Designing an antibody Fv against a CENP-V/GFA domain-containing protein

The target is a CENP-V/GFA domain-containing protein from Eurotiomycetes, whose residues are written without a prefix: MDTVKGSCLCSAITFSVQGAPENVMQCFCTHCAKNAGAPYQYVAKFKTEQVQVSDPQDARKTYVLNDTMSGSDKHKVFCGVCGCTLWTIPMRHGGTHYVVRTALIDNG

The starting Fv has heavy (H:) and light (L:) chains, each numbered sequentially: VH: EVQLQQSGPELVKPGASVKMSCKASGYDFTDHNIHWNKQSHGKSLEWIGYIDPLAGYTGYNHKFKGKATLTVDKSSSTAYMDVRTLTSEDSAVYYCGRGVSGEGSYWGQGTTLTVSS VL: DVLMTQTPLSLPVSLGDQASISCRSSQTLPKSQAKRAFEWYLQKPGQSPKLLIYKLSNRASGVPDRFSGSGSGTDFTLKISRVEAEDLGVYYCFQIFKEPLTFGGGTKLEIK

Co-folded model of the target and the binder:
């Protein structure tokens, strides 16, 4: 199974992903547009067990997004050192997936 | 005021397991990782691993993988370390600490583990 | 693994002396990450370790200005400009750049 790696801008938070995403899409929602400073983001949906996260420097921050179409919270996970958004975690089913910004994935 | 209060000293037999606790107060428990370190008598510190109490991510020193297991209980703001298959080489003081980016770290008082043969 | 080698192992001093403690890493710490990922601790007898220096050169709260940290690449130094009795104990360097996180072997600062 191929593994790809990624990180935030400053590399305080790194991650690896095993296997294929459930879905890859262009997302035009307000949250994605504001996070990117652009009309959309490319995102890939992974199950939590596909993603291994390393954050020994304790850089992770979480911002809770309450204004969602589903009515369930989303947790925006970002680096507190460089500000880079890594993924959102939809909480509808208790946080079973990471919606990862594909631009953060390094060349495989 | 940030405090990390560790469980008391343990005297155990070889082959047993022990579970130590580290109760955090003075901050939102899920905002910071909890690290664990080992210090054998008269020796330097060894990093065991960390746990992110929000998401449950762990990172382990390969020397302790399979030996130590880190967990948290969010409702009690308590981190736990389970050390299995104890030998005399596991006798040490074990510290929990809150890792912080850009501020000082906070350490518990230590839990002394003695494995008597 | 990143090995952190401290010298000297023991540093006997008189009160008022300048002291210098060296820590060498087995791998180069990139400059951008070294500024976030390198620390010094002091452990006084019978106590838990306490942070002295974080982000390479920043003094932790309550740490006197006689302590200074510096370094780059593989070579890092903690200096104490005028040693006081409260400074005695064992000093450890610590890297958070690469897992497994590693401490130096320690330097005991003691009175001659």
């Amino acid at each position: 199974m191929d593994t790809v790696k990624g990180s935030c801008l400053c590399s305080a938070i790194t991650f690896s992903v095993q296997g294929a995403p459930e879905n890859v899409m262009q997302c035009f929602c307000t949250h994605c547009a504001k996070n990117a400073g652009a009309p959309y983001q490319y995102v890939a949906k992974f199950k939590t067990e596909q993603v291994q996260v390393s954050d020994p420097q304790d850089a992770r921050k979480t911002y809770v997004l309450n204004d969602t179409m589903s009515g369930s919270d989303k947790h925006k996970v970002f680096c507190g050192v460089c500000g880079c958004t890594l993924w959102t975690i939809p909480m509808r089913h208790g946080g079973t997936h990471y919606v990862v910004r594909t631009a953060l994935i390094d060349n495989g | 005021e940030v405090q990390l209060q560790q469980s008391g000293p343990e005297l155990v037999k070889p082959g047993a397991s022990v579970k130590m606790s580290c109760k955090a107060s003075g901050y939102d428990f899920t905002d910071h990782n909890i690290h664990w370190n080992k210090q054998s008598h008269g020796k330097s510190l060894e990093w065991i691993g960390y746990i992110d109490p929000l998401a449950g991510y762990t990172g382990y020193n390969h020397k302790f993988k399979g030996k130590a297991t880190l967990t948290v209980d969010k409702s009690s703001s308590t981190a736990y370390m389970d050390v299995r298959t104890l030998t005399s080489e596991d006798s040490a003081v074990y510290y929990c600490g809150r890792g912080v980016s850009g501020e000082g770290s906070y350490w518990g008082q230590g839990t002394t583990l003695t494995v008597s043969s | 693994d990143v090995l952190m080698t401290q010298t000297p192992l023991s540093l006997p001093v008189s009160l008022g002396d300048q002291a210098s403690i060296s820590c060498r890493s087995s791998q180069t710490l990139p400059k951008s990450q070294a500024k976030r990922a390198f620390e010094w601790y002091l452990q006084k007898p019978g106590q838990s370790p306490k942070l002295l220096i974080y982000k390479l050169s920043n003094r932790a709260s309550g740490v006197p200005d006689r302590f200074s940290g510096s370094g780059s690449g593989t070579d890092f130094t903690l200096k104490i400009s005028r040693v006081e009795a409260e400074d005695l104990g064992v000093y450890y360097c610590f890297q958070i750049f690469k897992e497994p996180l590693t401490f130096g072997g320690g330097t005991k600062l003691e009175i001659k």

Every structure and every effect on binding described here is a computational prediction, not a measurement.

What happens when H:H32D and H:Y57R put charges into CDR-H1 and CDR-H2? Together they are predicted to diminish binding. H:H32 hydrogen-bonds to and rests against the target's D58, whereas the aspartate forms a salt bridge with K61. H:Y57 lies against V53 and Y98 and hydrogen-bonds to the latter, whereas the arginine ends up near R60 in a shifted pose. Repulsion from R60 may contribute, but this step cannot separate the two replacements. The starting design remains the baseline.

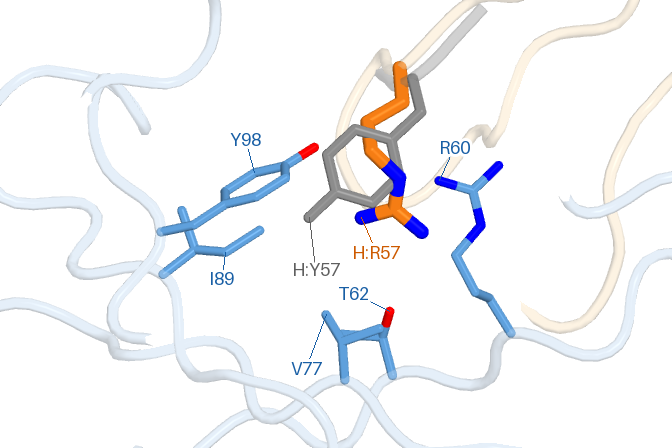
H:Y57R near target R60, T62, V77, I89 and Y98, with the old binder laid onto the new pose, the old side chain gray, the new one orange and target residues blue. In every panel, a dashed line is a polar contact in that particular model; the text goes by what most predictions agree on, which may be fewer bonds.

How does the design respond to H:G99R in CDR-H3 together with L:K35N in CDR-L1? The pair is predicted to boost binding. The glycine only grazes D58, while the arginine lies against it and forms a salt bridge. As the pose shifts, H:N33 and H:H35 gain hydrogen bonds to D58 and H:H32 loses its own. Neither L:K35 nor L:N35 keeps a steady target contact, so charge pairing is the likelier explanation, though it is not isolated. Both replacements enter the baseline.

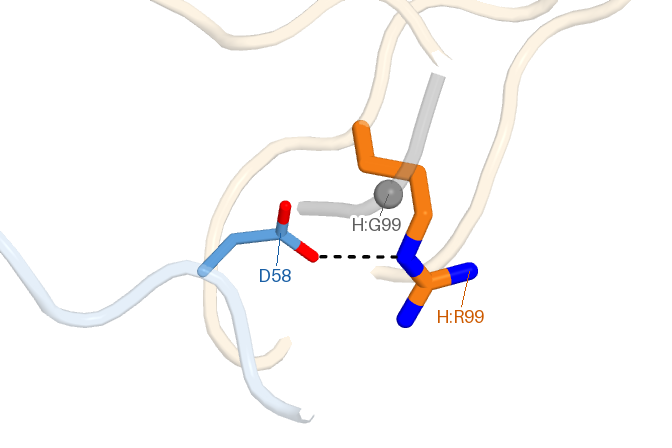
H:G99R beside target D58.

What does lysine do in CDR-H2, as H:Y57K? The predicted effect is strongly negative. In the current baseline's pose, the tyrosine nestles against R60, V77 and I89. Lysine merely brushes Q52 and V53, and the binder moves, gaining a salt bridge from H:D52 to R60 but losing the contact of H:L54 with T62. A flexible, charged chain seems a poor substitute for the broad ring.

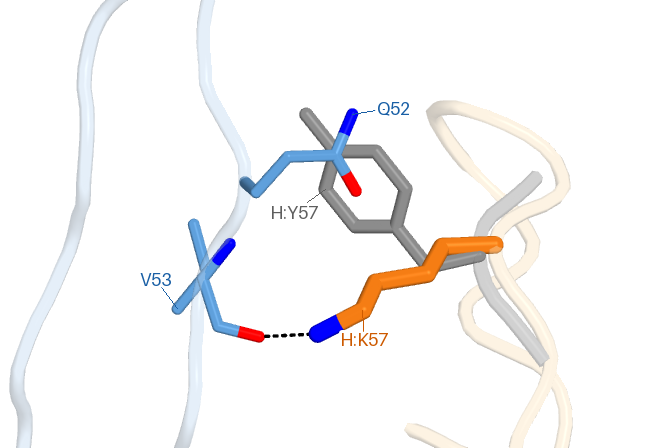
H:Y57K with target Q52 and V53, the old binder laid onto the new pose.

What if H:Y57M is paired with L:L101Y in CDR-L3? This step is predicted to diminish binding greatly. In the baseline, H:Y57 meets R60, V77 and I89, and L:L101 rests on P56. The variant cannot be placed reliably on the target, so there are no new contacts to explain the result or to assign it to either replacement.

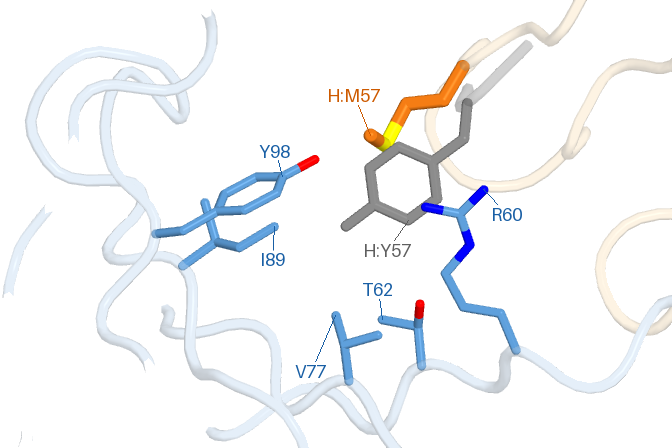
H:Y57M laid onto the earlier design's pose, near target R60, T62, V77, I89 and Y98.

How does a small, branched side chain fare there, with H:Y57V alone? Its predicted effect is negative. Valine settles against V53 in place of the tyrosine's partners. In the altered pose, H:Y50 trades its hydrogen bond to R60 for one to the D55 backbone, and H:R99 no longer presses against D58. Hydrophobicity alone apparently does not make up for the ring's size and reach.

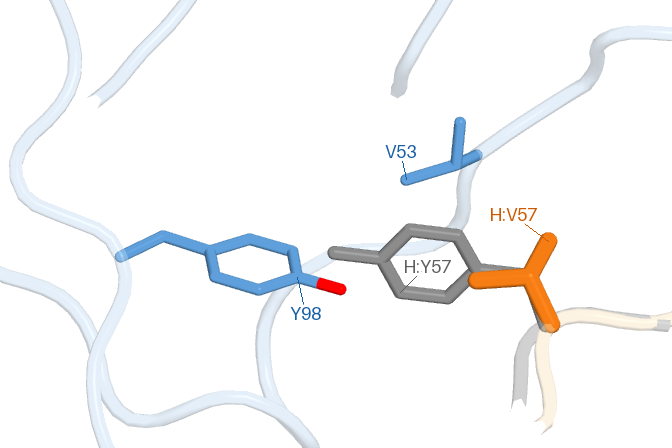
H:Y57V with target V53 and Y98, the old binder laid onto the new pose.

Does swapping isomers in CDR-L3, with L:I96L, make a difference? Predicted binding is essentially unchanged. Both residues sit against Q57 and hydrogen-bond to it through their own backbone, an interaction that need not depend on where the side chain branches. H:N33 picks up some packing with D58, but the baseline keeps its isoleucine.

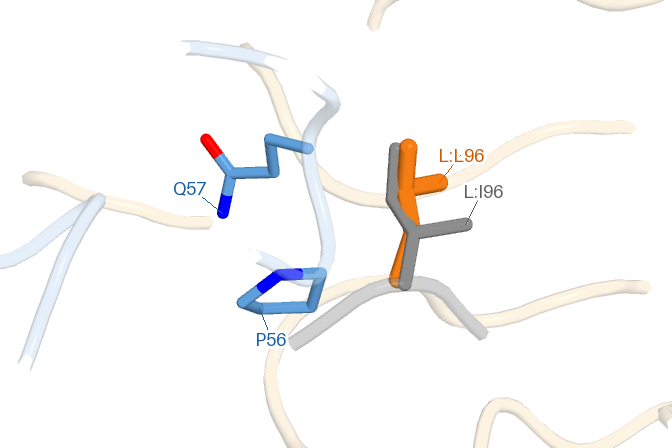
L:I96L beside target P56 and Q57.

What comes of introducing two amides, H:A55N in CDR-H2 and L:K98Q in CDR-L3? A large negative effect is predicted. The original residues are at the fringe of the interface, with H:A55 just reaching T62 and L:K98 just reaching P56. Such light contacts do not explain the loss, and the variant yields no trustworthy pose to inspect.

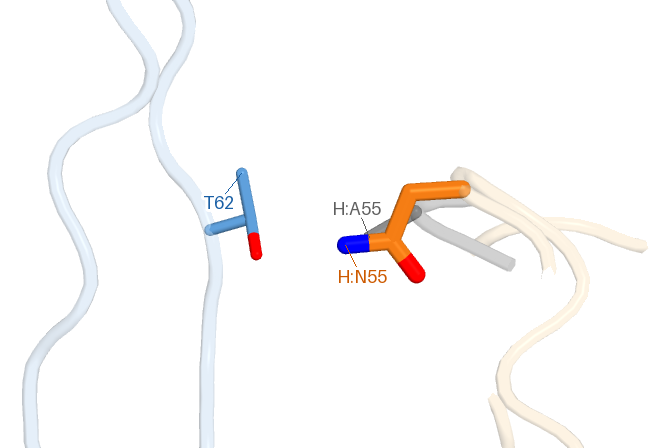
H:A55N laid onto the earlier design's pose, near target T62.

What about exchanging another CDR-H2 tyrosine, through H:Y50N? The replacement is predicted to diminish binding. The tyrosine hydrogen-bonds to R60, while the asparagine makes only glancing contact with D58. Asparagine can form hydrogen bonds too, but it is probably too short to span the same gap.

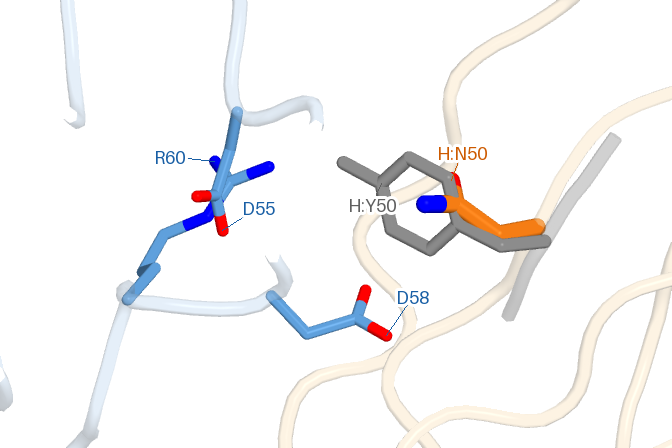
H:Y50N with target D55, D58 and R60.

How do H:Y57T and the CDR-H3 replacement H:G102I behave together? They are predicted to diminish binding sharply. Threonine leaves the tyrosine's partners for E49, V51 and Q52, with a hydrogen bond to the V51 backbone. The glycine skims Q57, and the isoleucine finds no lasting partner. The pose changes, costing H:N33 and H:H35 their hydrogen bonds to D58, although H:H32 gains one. Either replacement could be responsible, and new local contacts evidently need not improve the whole interface.

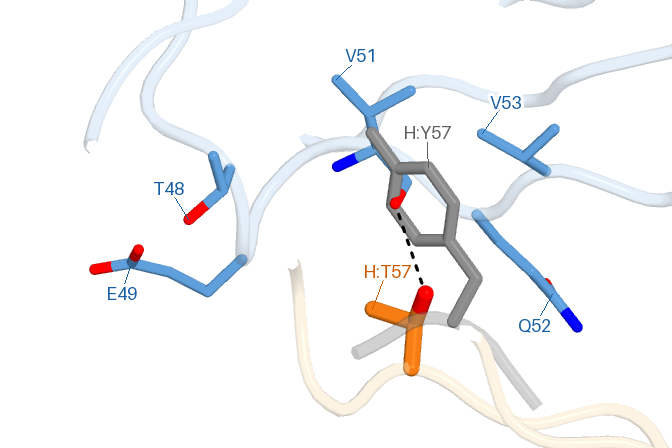
H:Y57T with target T48, E49, V51, Q52 and V53, the old binder laid onto the new pose.

What happens when L:I96L is combined with H:A55K? The predicted effect is negative. Leucine again preserves the contacts with Q57. The lysine exchanges alanine's faint contact with T62 for faint ones with R60, I89 and Y98, and H:H35 comes away from D58 as the binder shifts. Since L:I96L alone is about neutral, the lysine is the probable cause, perhaps through its bulk or its positive charge near R60.

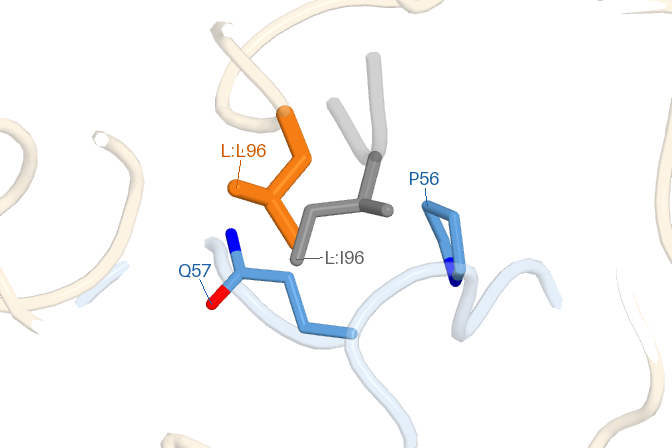
L:I96L with target P56 and Q57.

What follows from H:N33L, which puts a nonpolar side chain of similar size into CDR-H1? It is predicted to diminish binding substantially. Asparagine hydrogen-bonds to D58, whereas leucine only leans on it. H:H35 also loses its hold on D58, and H:Y50 its bond to R60. Covering a carboxylate without offering it a hydrogen bond is usually costly, which may be the trouble here.

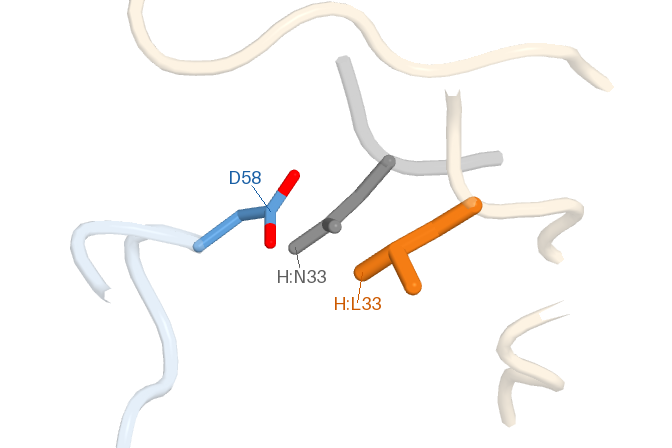
H:N33L beside target D58.

Where does pairing H:A55N with the CDR-L1 replacement L:R36T lead? The effect on binding is predicted to be strongly negative. H:A55 has only slight contact with T62, but L:R36 hydrogen-bonds to Q57 and to the backbone of C10. No dependable pose emerges for the variant. Losing the arginine's bonds is a plausible cause, yet H:A55N also appears in an earlier variant that cannot be placed, so either may matter.

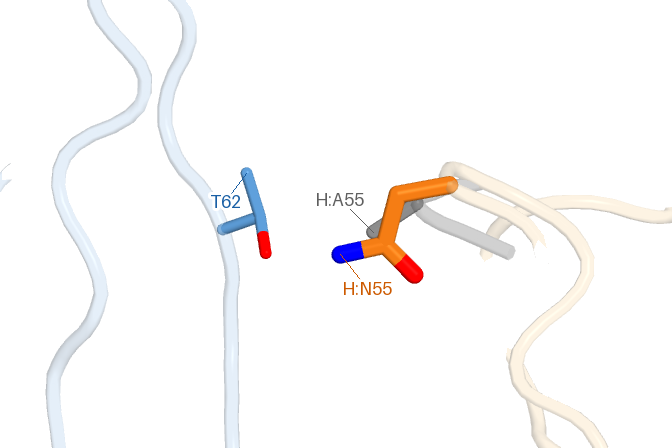
H:A55N and target T62, with the variant laid onto the earlier design's pose.

What is the result of H:N33T with L:L101N? This combination is predicted to diminish binding by a wide margin. Threonine touches D58 and bonds to it through the backbone, in place of asparagine's side-chain bond. L:N101 scarcely reaches P56, against which the leucine fits, and in the shifted pose H:H35 lets go of D58. Both a polar interaction and a nonpolar fit are disturbed, and their shares are unknown.

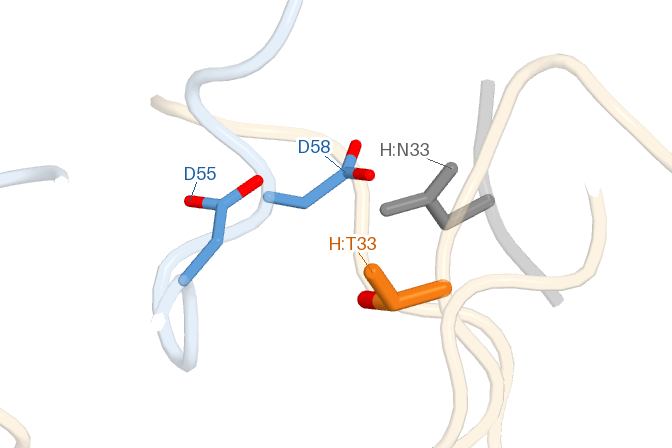
H:N33T with target D55 and D58.

How does a larger, nonpolar residue in CDR-H3, H:S101I, affect things? The predicted effect is positive. Serine touches D58 and hydrogen-bonds to the Q57 backbone. Isoleucine spreads across Q57, D58, A59 and V81, while its own backbone bonds to D58. The pose adjusts, with H:H32 regaining D58 as H:H35 releases it, and H:N33 returning to the D55 backbone. Broader packing that takes in the nonpolar A59 and V81 probably accounts for the gain. H:S101I joins the baseline.

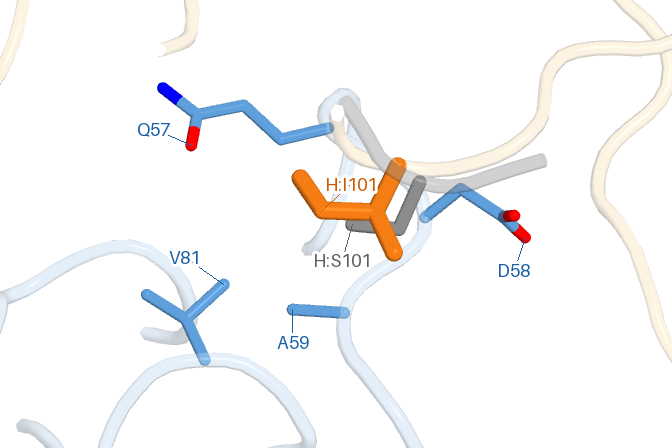
H:S101I with target Q57, D58, A59 and V81.

What does L:R36T do by itself on this baseline? It is predicted to diminish binding severely. The arginine lies along C10 and V81 and hydrogen-bonds to Q57 and the C10 backbone. Threonine holds no steady contact with the target, and packing by H:H32 and H:R99 around D58 also falls away. With the replacement now isolated, the long arginine looks like an anchor that helps seat the heavy chain too.

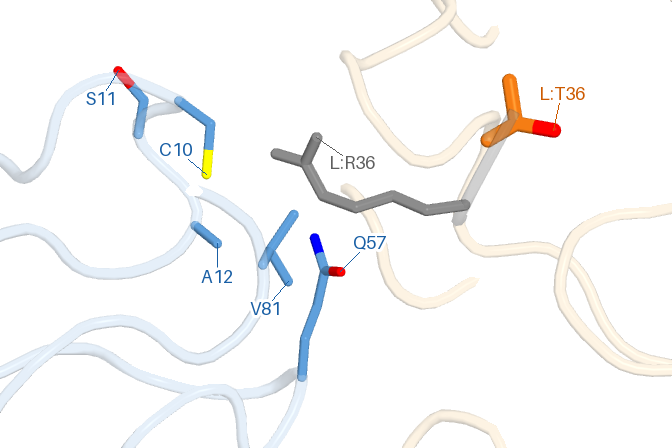
L:R36T with target C10, S11, A12, Q57 and V81.

And if H:V100K adds a positive charge between H:R99 and H:I101? The predicted effect is large and negative. Valine hardly meets D58 and lysine has no consistent target partner, so the contacts do not explain the result. The valine might support the shape of the loop, but that is conjecture.

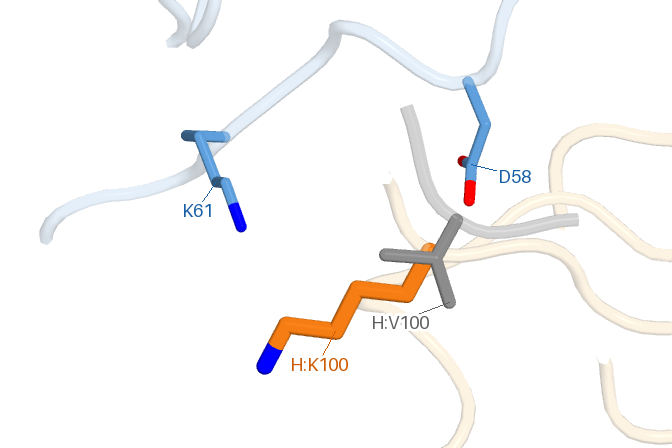
H:V100K with target D58 and K61.

What changes when L:A37H places a ring next to L:R36? The step is predicted to diminish binding markedly. Histidine presses against Q57, which alanine only grazes, but H:R99 loses its packing with Q57 and D58, and H:H32 its packing with D58. The extra bulk may crowd this target loop away from its heavy-chain partners.

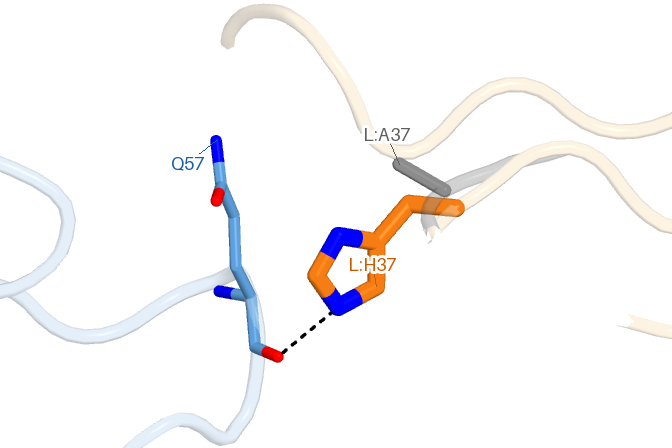
L:A37H beside target Q57, the old binder laid onto the new pose.

How does serine compare with the CDR-L1 arginine, in L:R36S? A strongly negative effect is predicted. Serine keeps a hydrogen bond to Q57 but gives up C10 and V81. The binder shifts, bringing H:D31 to the target's T62 and H75 while H:H32 leaves D58. Taken with the threonine result, this suggests that a bond to Q57 is not enough without arginine's reach toward C10 and V81.

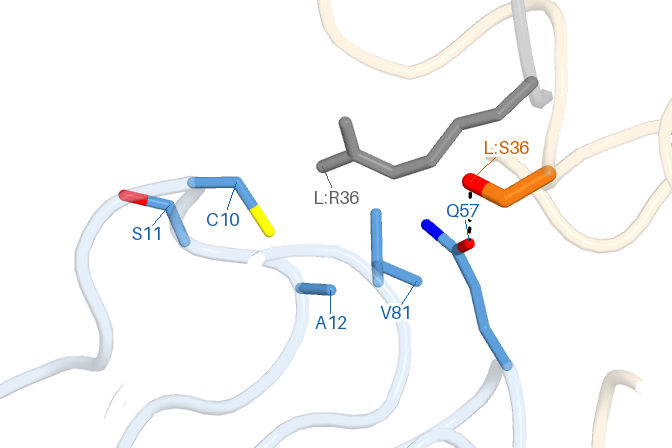
L:R36S with target C10, S11, A12, Q57 and V81.

The best design overall carries H:G99R, H:S101I and L:K35N: VH: EVQLQQSGPELVKPGASVKMSCKASGYDFTDHNIHWNKQSHGKSLEWIGYIDPLAGYTGYNHKFKGKATLTVDKSSSTAYMDVRTLTSEDSAVYYCGRRVIGEGSYWGQGTTLTVSS VL: DVLMTQTPLSLPVSLGDQASISCRSSQTLPKSQANRAFEWYLQKPGQSPKLLIYKLSNRASGVPDRFSGSGSGTDFTLKISRVEAEDLGVYYCFQIFKEPLTFGGGTKLEIK

Together these replacements are predicted to boost binding greatly over the starting design, and the modelled interface is of moderate confidence.

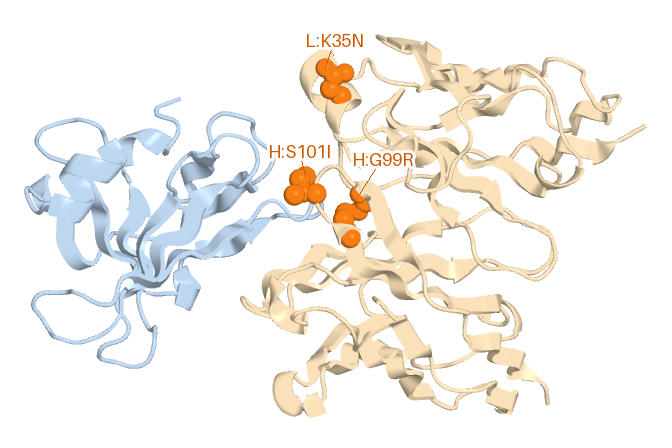
The whole final complex, with the target pale blue, the binder pale orange and the side chains that differ from the start as orange spheres.

What, then, does this target want from a binder? The predictions favor one that surrounds the loop from D55 to A59. Around D58 they favor polar and basic partners, namely H:H32, H:N33 and H:R99, with the nonpolar H:I101 extending over A59 and V81. H:R99 forms a salt bridge when introduced but packs against Q57 and D58 in the final model, so its value may lie in shape as well as charge. P56 is met by H:H35, H:Y50 and L:L101, and Q57 by L:I96, where leucine does about as well.

On either side of that loop, the predictions favor reach. L:R36 links Q57 with C10 and V81, the aromatic H:Y57 meets V53 and Y98, and the acidic H:D52 pairs with R60, though that position is never varied. They disfavor short polar residues in place of L:R36 or H:Y50, the nonaromatic substitutes tried for H:Y57, leucine in place of H:N33, added bulk at L:A37 and probably at H:A55, and lysine in place of H:V100. Above all, they favor adding contact in ways that keep the grip on P56, Q57 and D58.